# Interface review of a minibinder against a DUF4304 protein

The target is a DUF4304 domain-containing protein from Bacteroidota. Its binding site is formed by two short loops and their flanking strands, where exposed hydrophobic side chains lie among polar and acidic ones.

Target sequence: MIDSDKFQNFVKRTFSFLVTEYGMTLDKEKINGNAFYDIQFRDKDKVISVSLENIENYFQVILFNLNNGQLPDYDDKTRTIHLTELNKKFLTALDKKEFEDNDRQFADIVTEDKTEKQILKSAKDLRLCLKQMNSKRGLPTT

Starting design, a helical minibinder of 71 residues: NEDEIEDKQIKEARKIFKALKKALKKLGDFDEQEALIDEVLSAMEANGFSSNVIDAFRWLAQKKLYRLANQ

This is the structural model for those sequences.
Amino acid sequence: MIDSDKFQNFVKRTFSFLVTEYGMTLDKEKINGNAFYDIQFRDKDKVISVSLENIENYFQVILFNLNNGQLPDYDDKTRTIHLTELNKKFLTALDKKEFEDNDRQFADIVTEDKTEKQILKSAKDLRLCLKQMNSKRGLPTT
Amino acid sequence: NEDEIEDKQIKEARKIFKALKKALKKLGDFDEQEALIDEVLSAMEANGFSSNVIDAFRWLAQKKLYRLANQ
């Protein structure tokens, strides 16, 4: 079970491309003891939530499309998109070279356990999904 | 100390949630499923589970409830 400090530090490092490449800010860190962690990155249009729940070891990445700067209801399926849905939409047609090029951006990050491997994989997937979204092969932008 | 107690409660909550998932699937009715979740949360509170563990468990249980309802 990963502790809150280790989770926060590893997420901030592996998802730093949200800040450095996409101009997002680290907006919120919710820490419920050892049971639940949620790290949120924000810009004017979206929030990306990276969360871990330690009862079931449930890790997820969620994109929330903001409505006038406000978070949608959690169950709003039109504005709440899980990374697994993004992967299905944007990653299934990519060739091996695109994955390899993306992996090189994370080459200096070392994982110590299964949870860190899961976090890193999700960061890689999200970076590819966002690249595809911005090339207008997927969802429309403003 | 509180961190060690909470870690033990997280492990126990994992066992409770595993049993709850099975029971929710067998019930099939949203109102009955919701009532069972409330009963389990109340029992955990009465047995001194921390609010952090109870809040995380509630979140998991509600997620499972809506997932079952949408199938």
């Amino acid at each position: 079970m990963i502790d809150s400090d280790k989770f926060q530090n590893f997420v901030k490092r592996t998802f730093s491309f949200l800040v450095t490449e996409y101009g997002m800010t680290l907006d919120k860190e919710k820490i419920n003891g050892n049971a639940f962690y949620d790290i949120q990155f924000r810009d004017k249009d979206k929030v990306i939530s990276v969360s871990l729940e330690n009862i079931e070891n449930y890790f997820q990445v969620i994109l929330f499309n903001l409505n006038n700067g406000q978070l949608p209801d959690y169950d709003d399926k039109t504005r709440t998109i899980h990374l697994t849905e993004l992967n299905k939409k944007f990653l299934t047609a990519l060739d091996k070279k695109e994955f390899e090029d993306n992996d090189r951006q994370f080459a200096d990050i070392v994982t110590e356990d299964k949870t860190e491997k899961q976090i890193l994989k999700s960061a890689k997937d999200l970076r590819l999904c966002l690249k595809q979204m911005n090339s207008k092969r997927g969802l429309p932008t403003t | 100390n509180e961190d060690e107690i909470e870690d033990k409660q997280i492990k126990e909550a994992r066992k409770i949630f595993k049993a709850l998932k099975k029971a929710l699937k067998k019930l099939g009715d949203f109102d009955e499923q919701e009532a069972l979740i409330d009963e389990v949360l109340s029992a955990m509170e009465a047995n001194g589970f921390s609010s952090n563990v109870i809040d995380a468990f509630r979140w998991l249980a509600q997620k499972k409830l809506y997932r079952l309802a949408n199938q």

Binder helix 1 runs across the loops carrying target N34 and I55, while helix 3 lies against the neighboring strands. The structures are computed, and each change in binding comes from a model's assessment of the predicted interface, not from a measurement.

Each mutant is built on the template, the best design so far, and compared with it. Target residues are labeled as such; all others belong to the binder.

## The loops at target N34 and I55

E6S shortens a helix 1 glutamate that hydrogen bonds to the backbone of target N34. The mutation is predicted to weaken binding and is dropped. The model cannot place this binder reliably, perhaps because serine is too short to reach the loop.

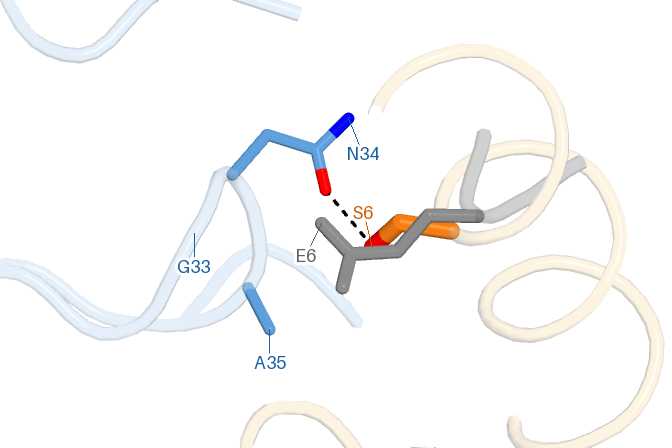
E6S near target G33, N34 and A35, with the old side chain in gray, the new one in orange and target residues in blue. Throughout, dashed lines are the polar contacts of just the one model drawn; the text goes by what most predictions agree on, which may be fewer bonds.

Two turns along the helix, R14Q replaces an arginine that hydrogen bonds to the backbone of target N54 and I55. Weaker binding is predicted, so R14 stays. No dependable binding mode emerges; glutamine, shorter and uncharged, may hold the loop less well in this setting.

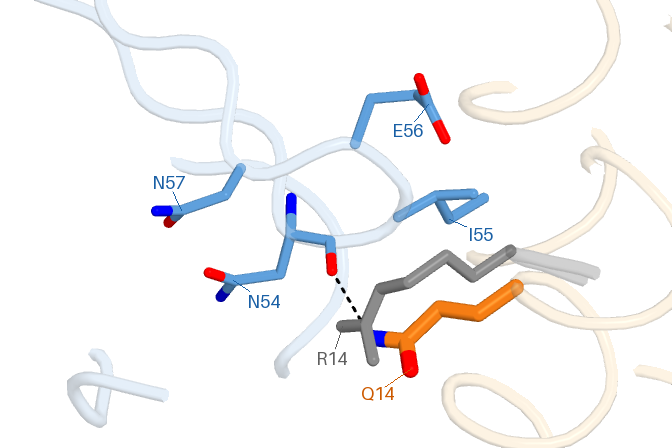
R14Q beside target N54, I55, E56 and N57.

R14Q/L60N repeats that mutation and also changes a helix 3 leucine resting against target E53, I55 and E56. Predicted binding is about the same as the template's, and the pair is not adopted. Q14 bonds to the backbone of target N54 and touches target I55, while N60 hydrogen bonds to target E53 and touches target E56. Nearby packing shifts, with target I55 losing I10 and gaining A56. Since R14Q alone does worse, L60N appears to compensate, possibly through its new hydrogen bond.

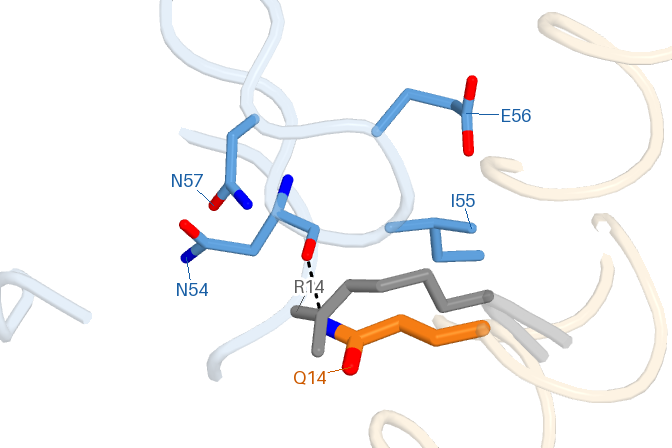
R14Q from the R14Q/L60N mutant, with target N54 through N57.

R14A/N70H removes the arginine's bonding group and alters a helix 3 asparagine that grazes target K77. The mutant is predicted to leave binding essentially unchanged, and the template stands. A14 contacts target I55 without the backbone bonds, and H70 makes no lasting contact. The contacts do not explain why this pair is tolerated when R14Q is not.

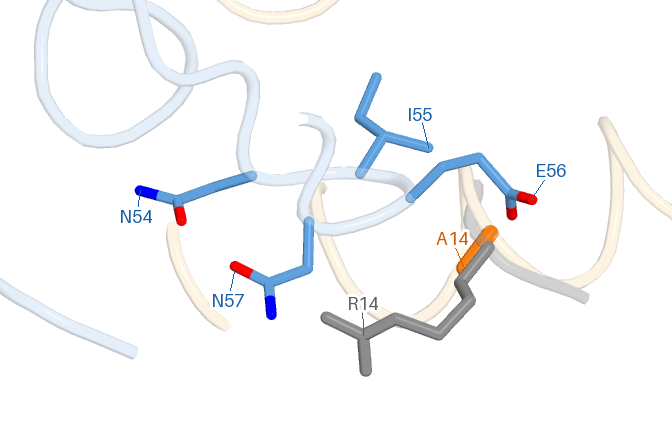
R14A next to target N54, I55, E56 and N57.

E6I/A56I/L60A changes the glutamate bonded to target N34, a helix 3 alanine touching target A35, and the leucine over target E53, I55 and E56. Together these are predicted to weaken binding greatly, and none is kept. The binder's placement becomes uncertain. A lost hydrogen bond, crowding at position 56 or a gap at position 60 could each contribute.

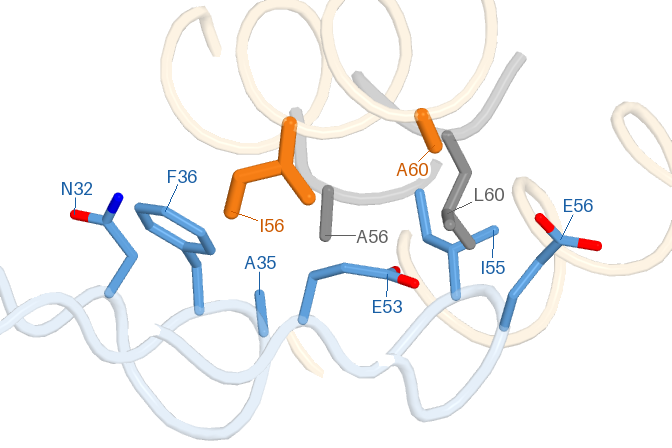
A56I and L60A among target N32, A35, F36, E53, I55 and E56.

## The surface around target E53 and E56

F17L trims a helix 1 phenylalanine that lies against target E56. This is predicted to strengthen binding, and L17 enters the template. Leucine keeps the same partner, but other contacts move: the D3 backbone gains a hydrogen bond to target N34, and E6 settles against target G33 and N34. Meanwhile A56, F57 and W59 loosen from target A35, I55 and E53, respectively. The smaller side chain may let helix 1 seat more closely on the target N34 loop.

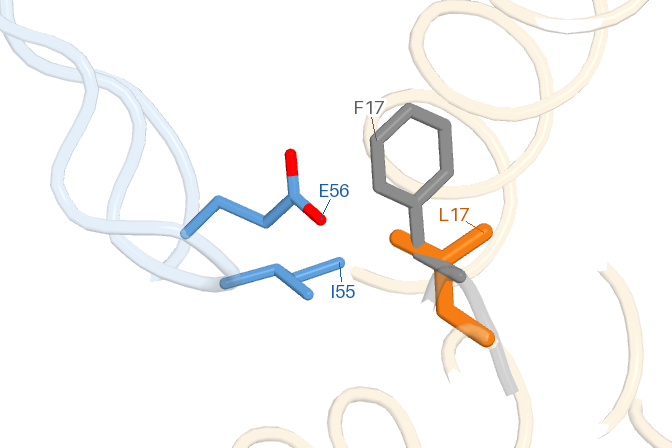
F17L facing target I55 and E56.

R14M/L17M/A56L replaces the arginine bonded to target N54 and I55, the leucine on target E56, and the alanine now touching target I55. Binding is predicted to weaken sharply, so the template is retained. The model finds no convincing arrangement. Methionine cannot reproduce the arginine's hydrogen bonds and L56 may fit poorly, but the effects cannot be separated.

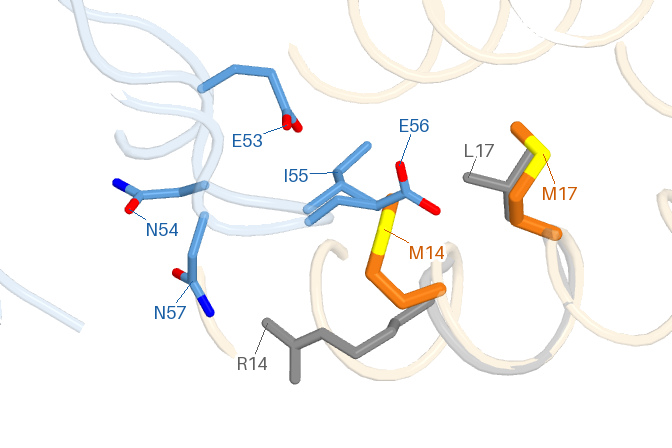
R14M and L17M overlaid on the template's pose, near target E53 through N57.

A56Q puts a longer, polar side chain in place of that same alanine beside target I55. The model predicts stronger binding, and Q56 is carried forward. It reaches target F36 and E53 as well as target I55, although the D3 bond and E6 packing at target N34 are lost. Glutamine probably fills space that alanine leaves open, with an amide tip suited to a partly polar surface. Isoleucine and leucine appear here only alongside other mutations, so their own fit is unknown.

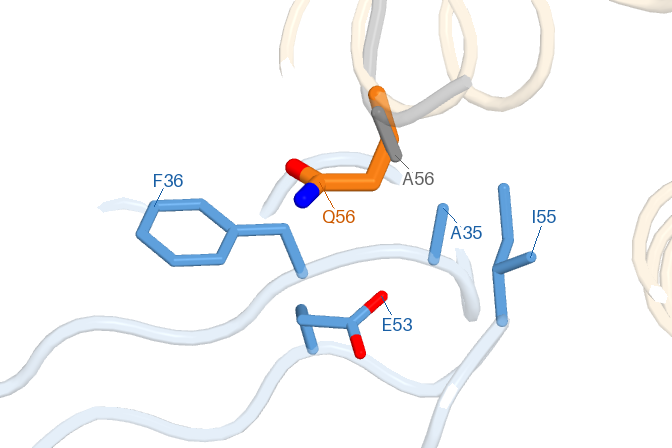
A56Q with target A35, F36, E53 and I55.

## The interface rim and binder helix 2

N52D adds a negative charge to the helix 3 residue that leans on target N32. It is predicted to weaken binding and is set aside. D52 keeps that contact, and also touches target G33 and hydrogen bonds to its backbone, so the contacts alone do not explain the result. Extra charge may be costly near an already acidic site.

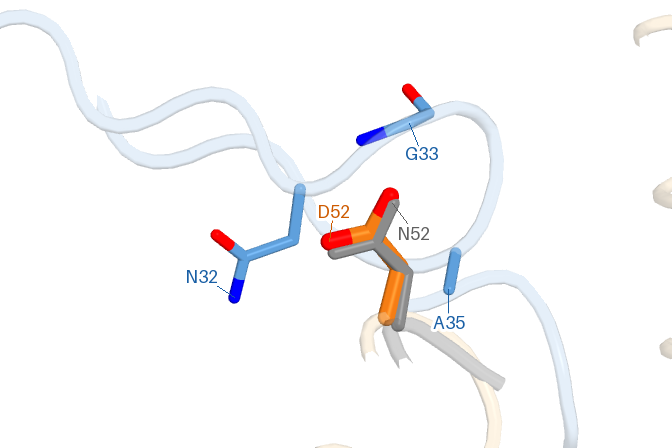
N52D beside target N32, G33 and A35.

D7N/L17A/N52D combines that mutation with two in helix 1, where D7 touches target M1 and hydrogen bonds to target N34, and L17 meets target E56. A large weakening is predicted, and the template is unchanged. The complex has no reliable geometry. N52D is unfavorable alone, and lost packing at position 17 may add to the cost; the part played by D7N is unresolved.

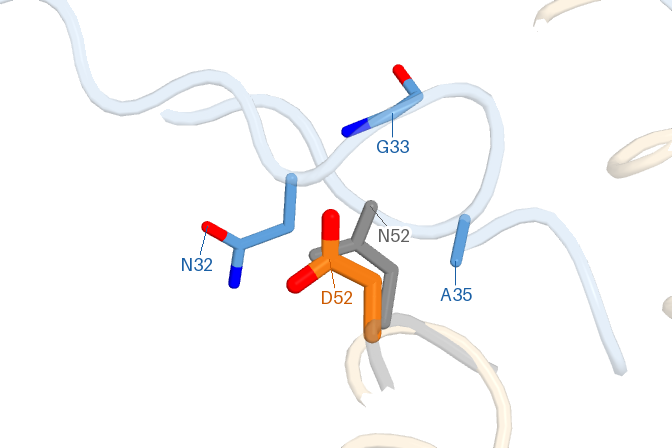
N52D from the triple mutant, overlaid on the template's pose near target N32, G33 and A35.

E6Y/F57Y/K63R enlarges three side chains. E6 touches target G33 and bonds to the backbone of target N34, while F57 and K63 in helix 3 only brush target I55 and Y58, respectively. The combination is predicted to weaken binding substantially and is not kept. With the binder's position unresolved, loss of E6 is a plausible cause given E6S, though the other mutations may contribute.

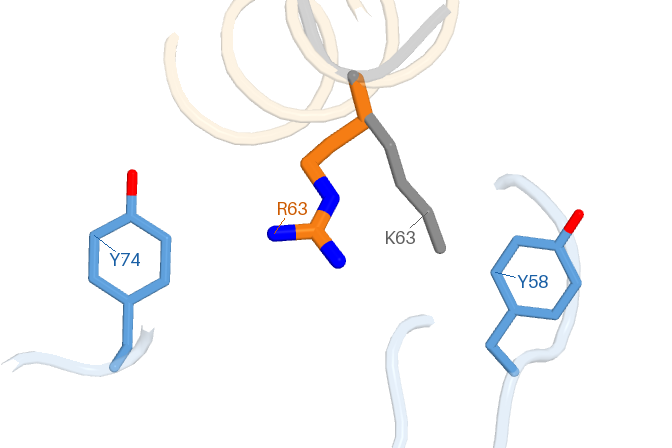
K63R overlaid on the template's pose, with target Y58 and Y74.

D7N/E45A removes two acids: the aspartate at target M1 and N34, and a helix 2 glutamate with no persistent target contact. The pair is predicted to strengthen binding, and both join the template. N7 preserves the hydrogen bond to target N34, A45 stays off the interface, and N52 gains contact with target G33. Less negative charge may ease the approach to the acidic site, but neither mutation can be credited alone.

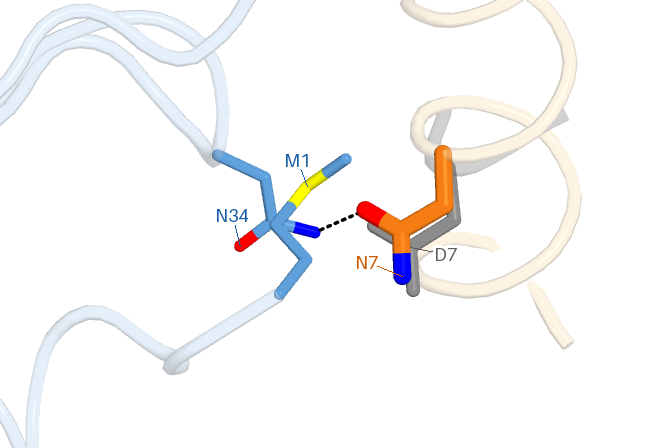
D7N next to target M1 and N34.

E32A neutralizes another helix 2 glutamate that has no regular partner on the target. Predicted binding hardly changes, and the template stays as it is. A32 also lies clear of the target, which suggests that removing negative charge does not help at every position.

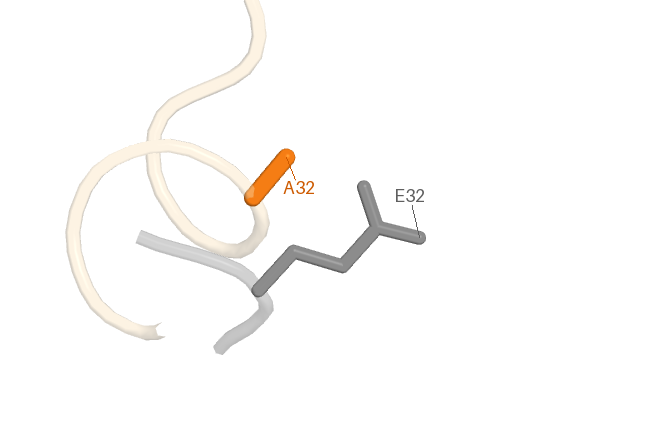
E32A, with no target residue near enough to be drawn.

## The central contacts and their flanks

R14W/L60I puts a bulky ring in place of the arginine bonded to target N54 and I55, and reshapes the leucine against target E53 and I55. Much weaker binding is predicted, and both are discarded. The model does not settle on a docked position. Tryptophan may crowd the loop, and isoleucine, which branches nearer the backbone, may fit less well than leucine.

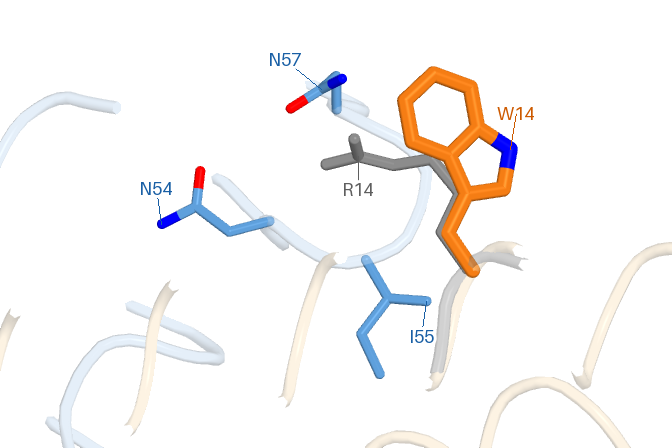
R14W overlaid on the template's pose, beside target N54, I55 and N57.

F30T/E32A/K63R changes two helix 2 residues and the helix 3 lysine, none of which consistently touches the target in this template. This mutant is predicted to strengthen binding, and all three mutations are carried forward. R63 lies against target Y74 and forms a salt bridge with target D75, which Y66 now touches too. T30 and A32 remain outside the interface. Arginine's flat, charged head suits an aromatic ring beside an acid, making it a plausible contributor. E32A alone is neutral, but no mutant separates K63R from F30T.

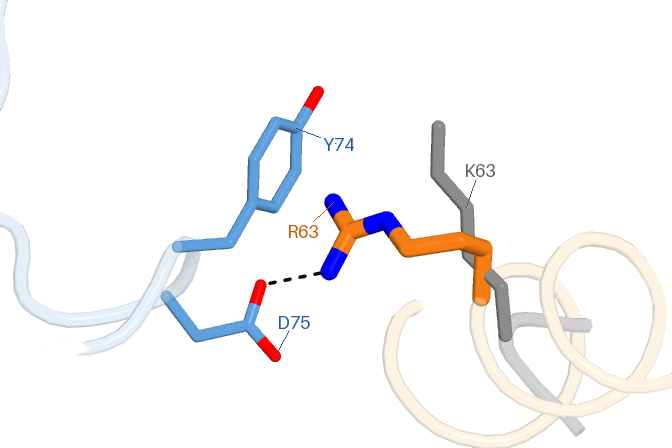
K63R with target Y74 and D75.

I10L/W59F/L60E alters three hydrophobic contacts. I10 in helix 1 nestles among target M1, N34, A35, N54 and I55, W59 now rests on target Y74, and L60 covers target E53 and I55. The set is predicted to weaken binding severely and is dropped. No trustworthy complex results. A glutamate beside target E53 would likely be repelled, and the other two mutations may disturb the packing.

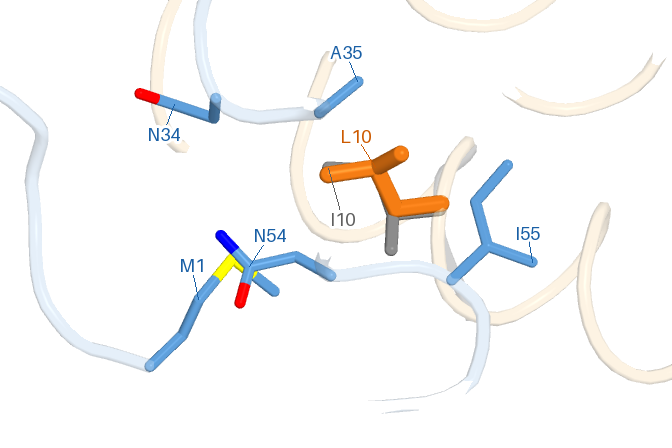
I10L overlaid on the template's pose, among target M1, N34, A35, N54 and I55.

E6N substitutes a shorter, neutral amide for the glutamate that touches target N34 and bonds to its backbone. The prediction is a large weakening of binding, so E6 remains. N6 only skims target N34, without the hydrogen bond, and R63 loses contact with target Y74. As with serine, the side chain probably lacks the reach to secure this loop.

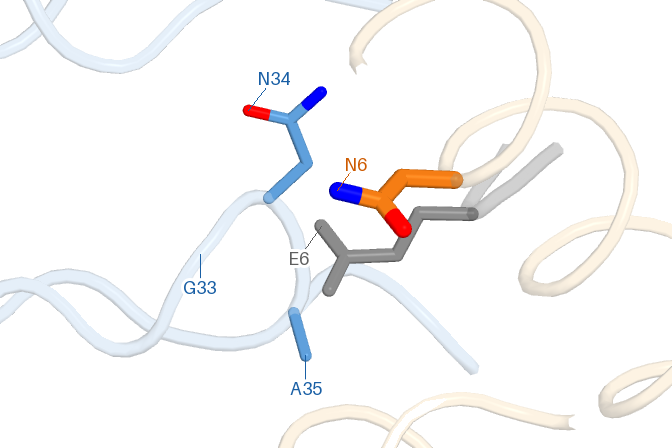
E6N near target G33, N34 and A35.

L60F enlarges the leucine lying over target E53 and I55. This mutation is predicted to weaken binding greatly and is not adopted. F60 keeps target E53 but trades target I55 for target Y58. The rigid ring may be too large for the space that leucine occupies.

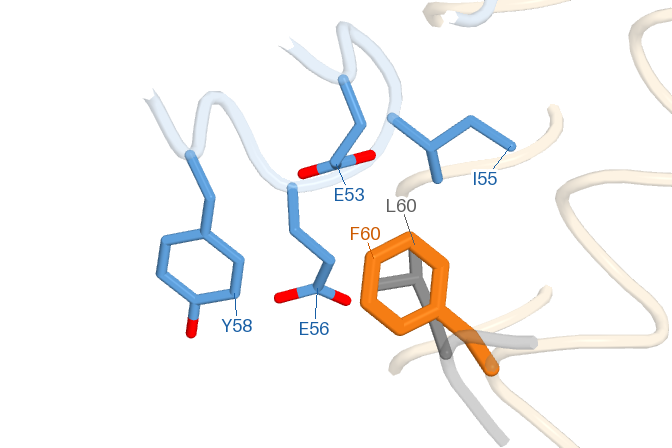
L60F with target E53, I55, E56 and Y58.

R14K/F57Y exchanges the arginine bonded to target N54 and I55 for lysine, and adds a hydroxyl to the phenylalanine in glancing contact with target I55. Binding is predicted to weaken, and the template holds. K14 touches target I55 but makes neither backbone bond, while Y57 remains marginal. N52 also loses target G33, and Y66 loses target D75. Positive charge alone may not replace arginine's bonding geometry, although the tolerated R14A/N70H mutant lacks those bonds too, so F57Y may share the cost.

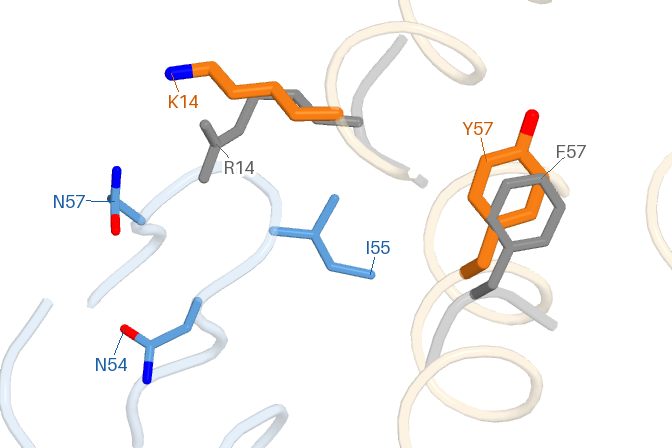
R14K and F57Y near target N54, I55 and N57.

## The whole interface

The best design carries D7N/F17L/F30T/E32A/E45A/A56Q/K63R. It is predicted to bind far more strongly than the starting design, with a confidently modelled interface.

Final sequence: NEDEIENKQIKEARKILKALKKALKKLGDTDAQEALIDEVLSAMAANGFSSNVIDQFRWLAQRKLYRLANQ

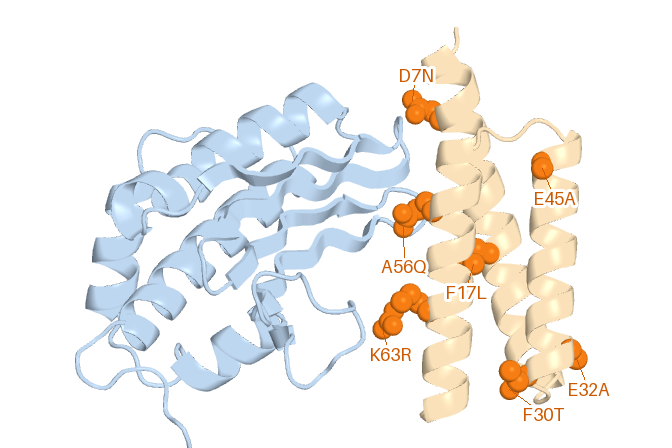
The final complex, with the target in pale blue, the binder in pale orange and side chains that differ from the start as orange spheres.

The predictions favor a binder that surrounds target I55 with closely fitting side chains and holds both loops with hydrogen bonds. On helix 1, that means glutamate at position 6 and a hydrogen bonding residue such as N7 for target N34, with leucine preferred to phenylalanine at position 17. Arginine is the safest choice at position 14, though two double mutants do about as well without it. I10 between the loops and the K21 salt bridge to target E56 are present in both the starting and final designs, but neither is tested alone.

On helix 3, the predictions favor neutral N52, glutamine at position 56 to span target F36, E53 and I55, and leucine at position 60. W59, R63 and Y66 extend the interface to target Y74 and D75, with the benefit of R63 seen only alongside helix 2 mutations. The clearest things to avoid are short side chains at position 6, aspartate at position 52 and phenylalanine at position 60. Changing several central contacts at once gives no predicted gain in any combination tried.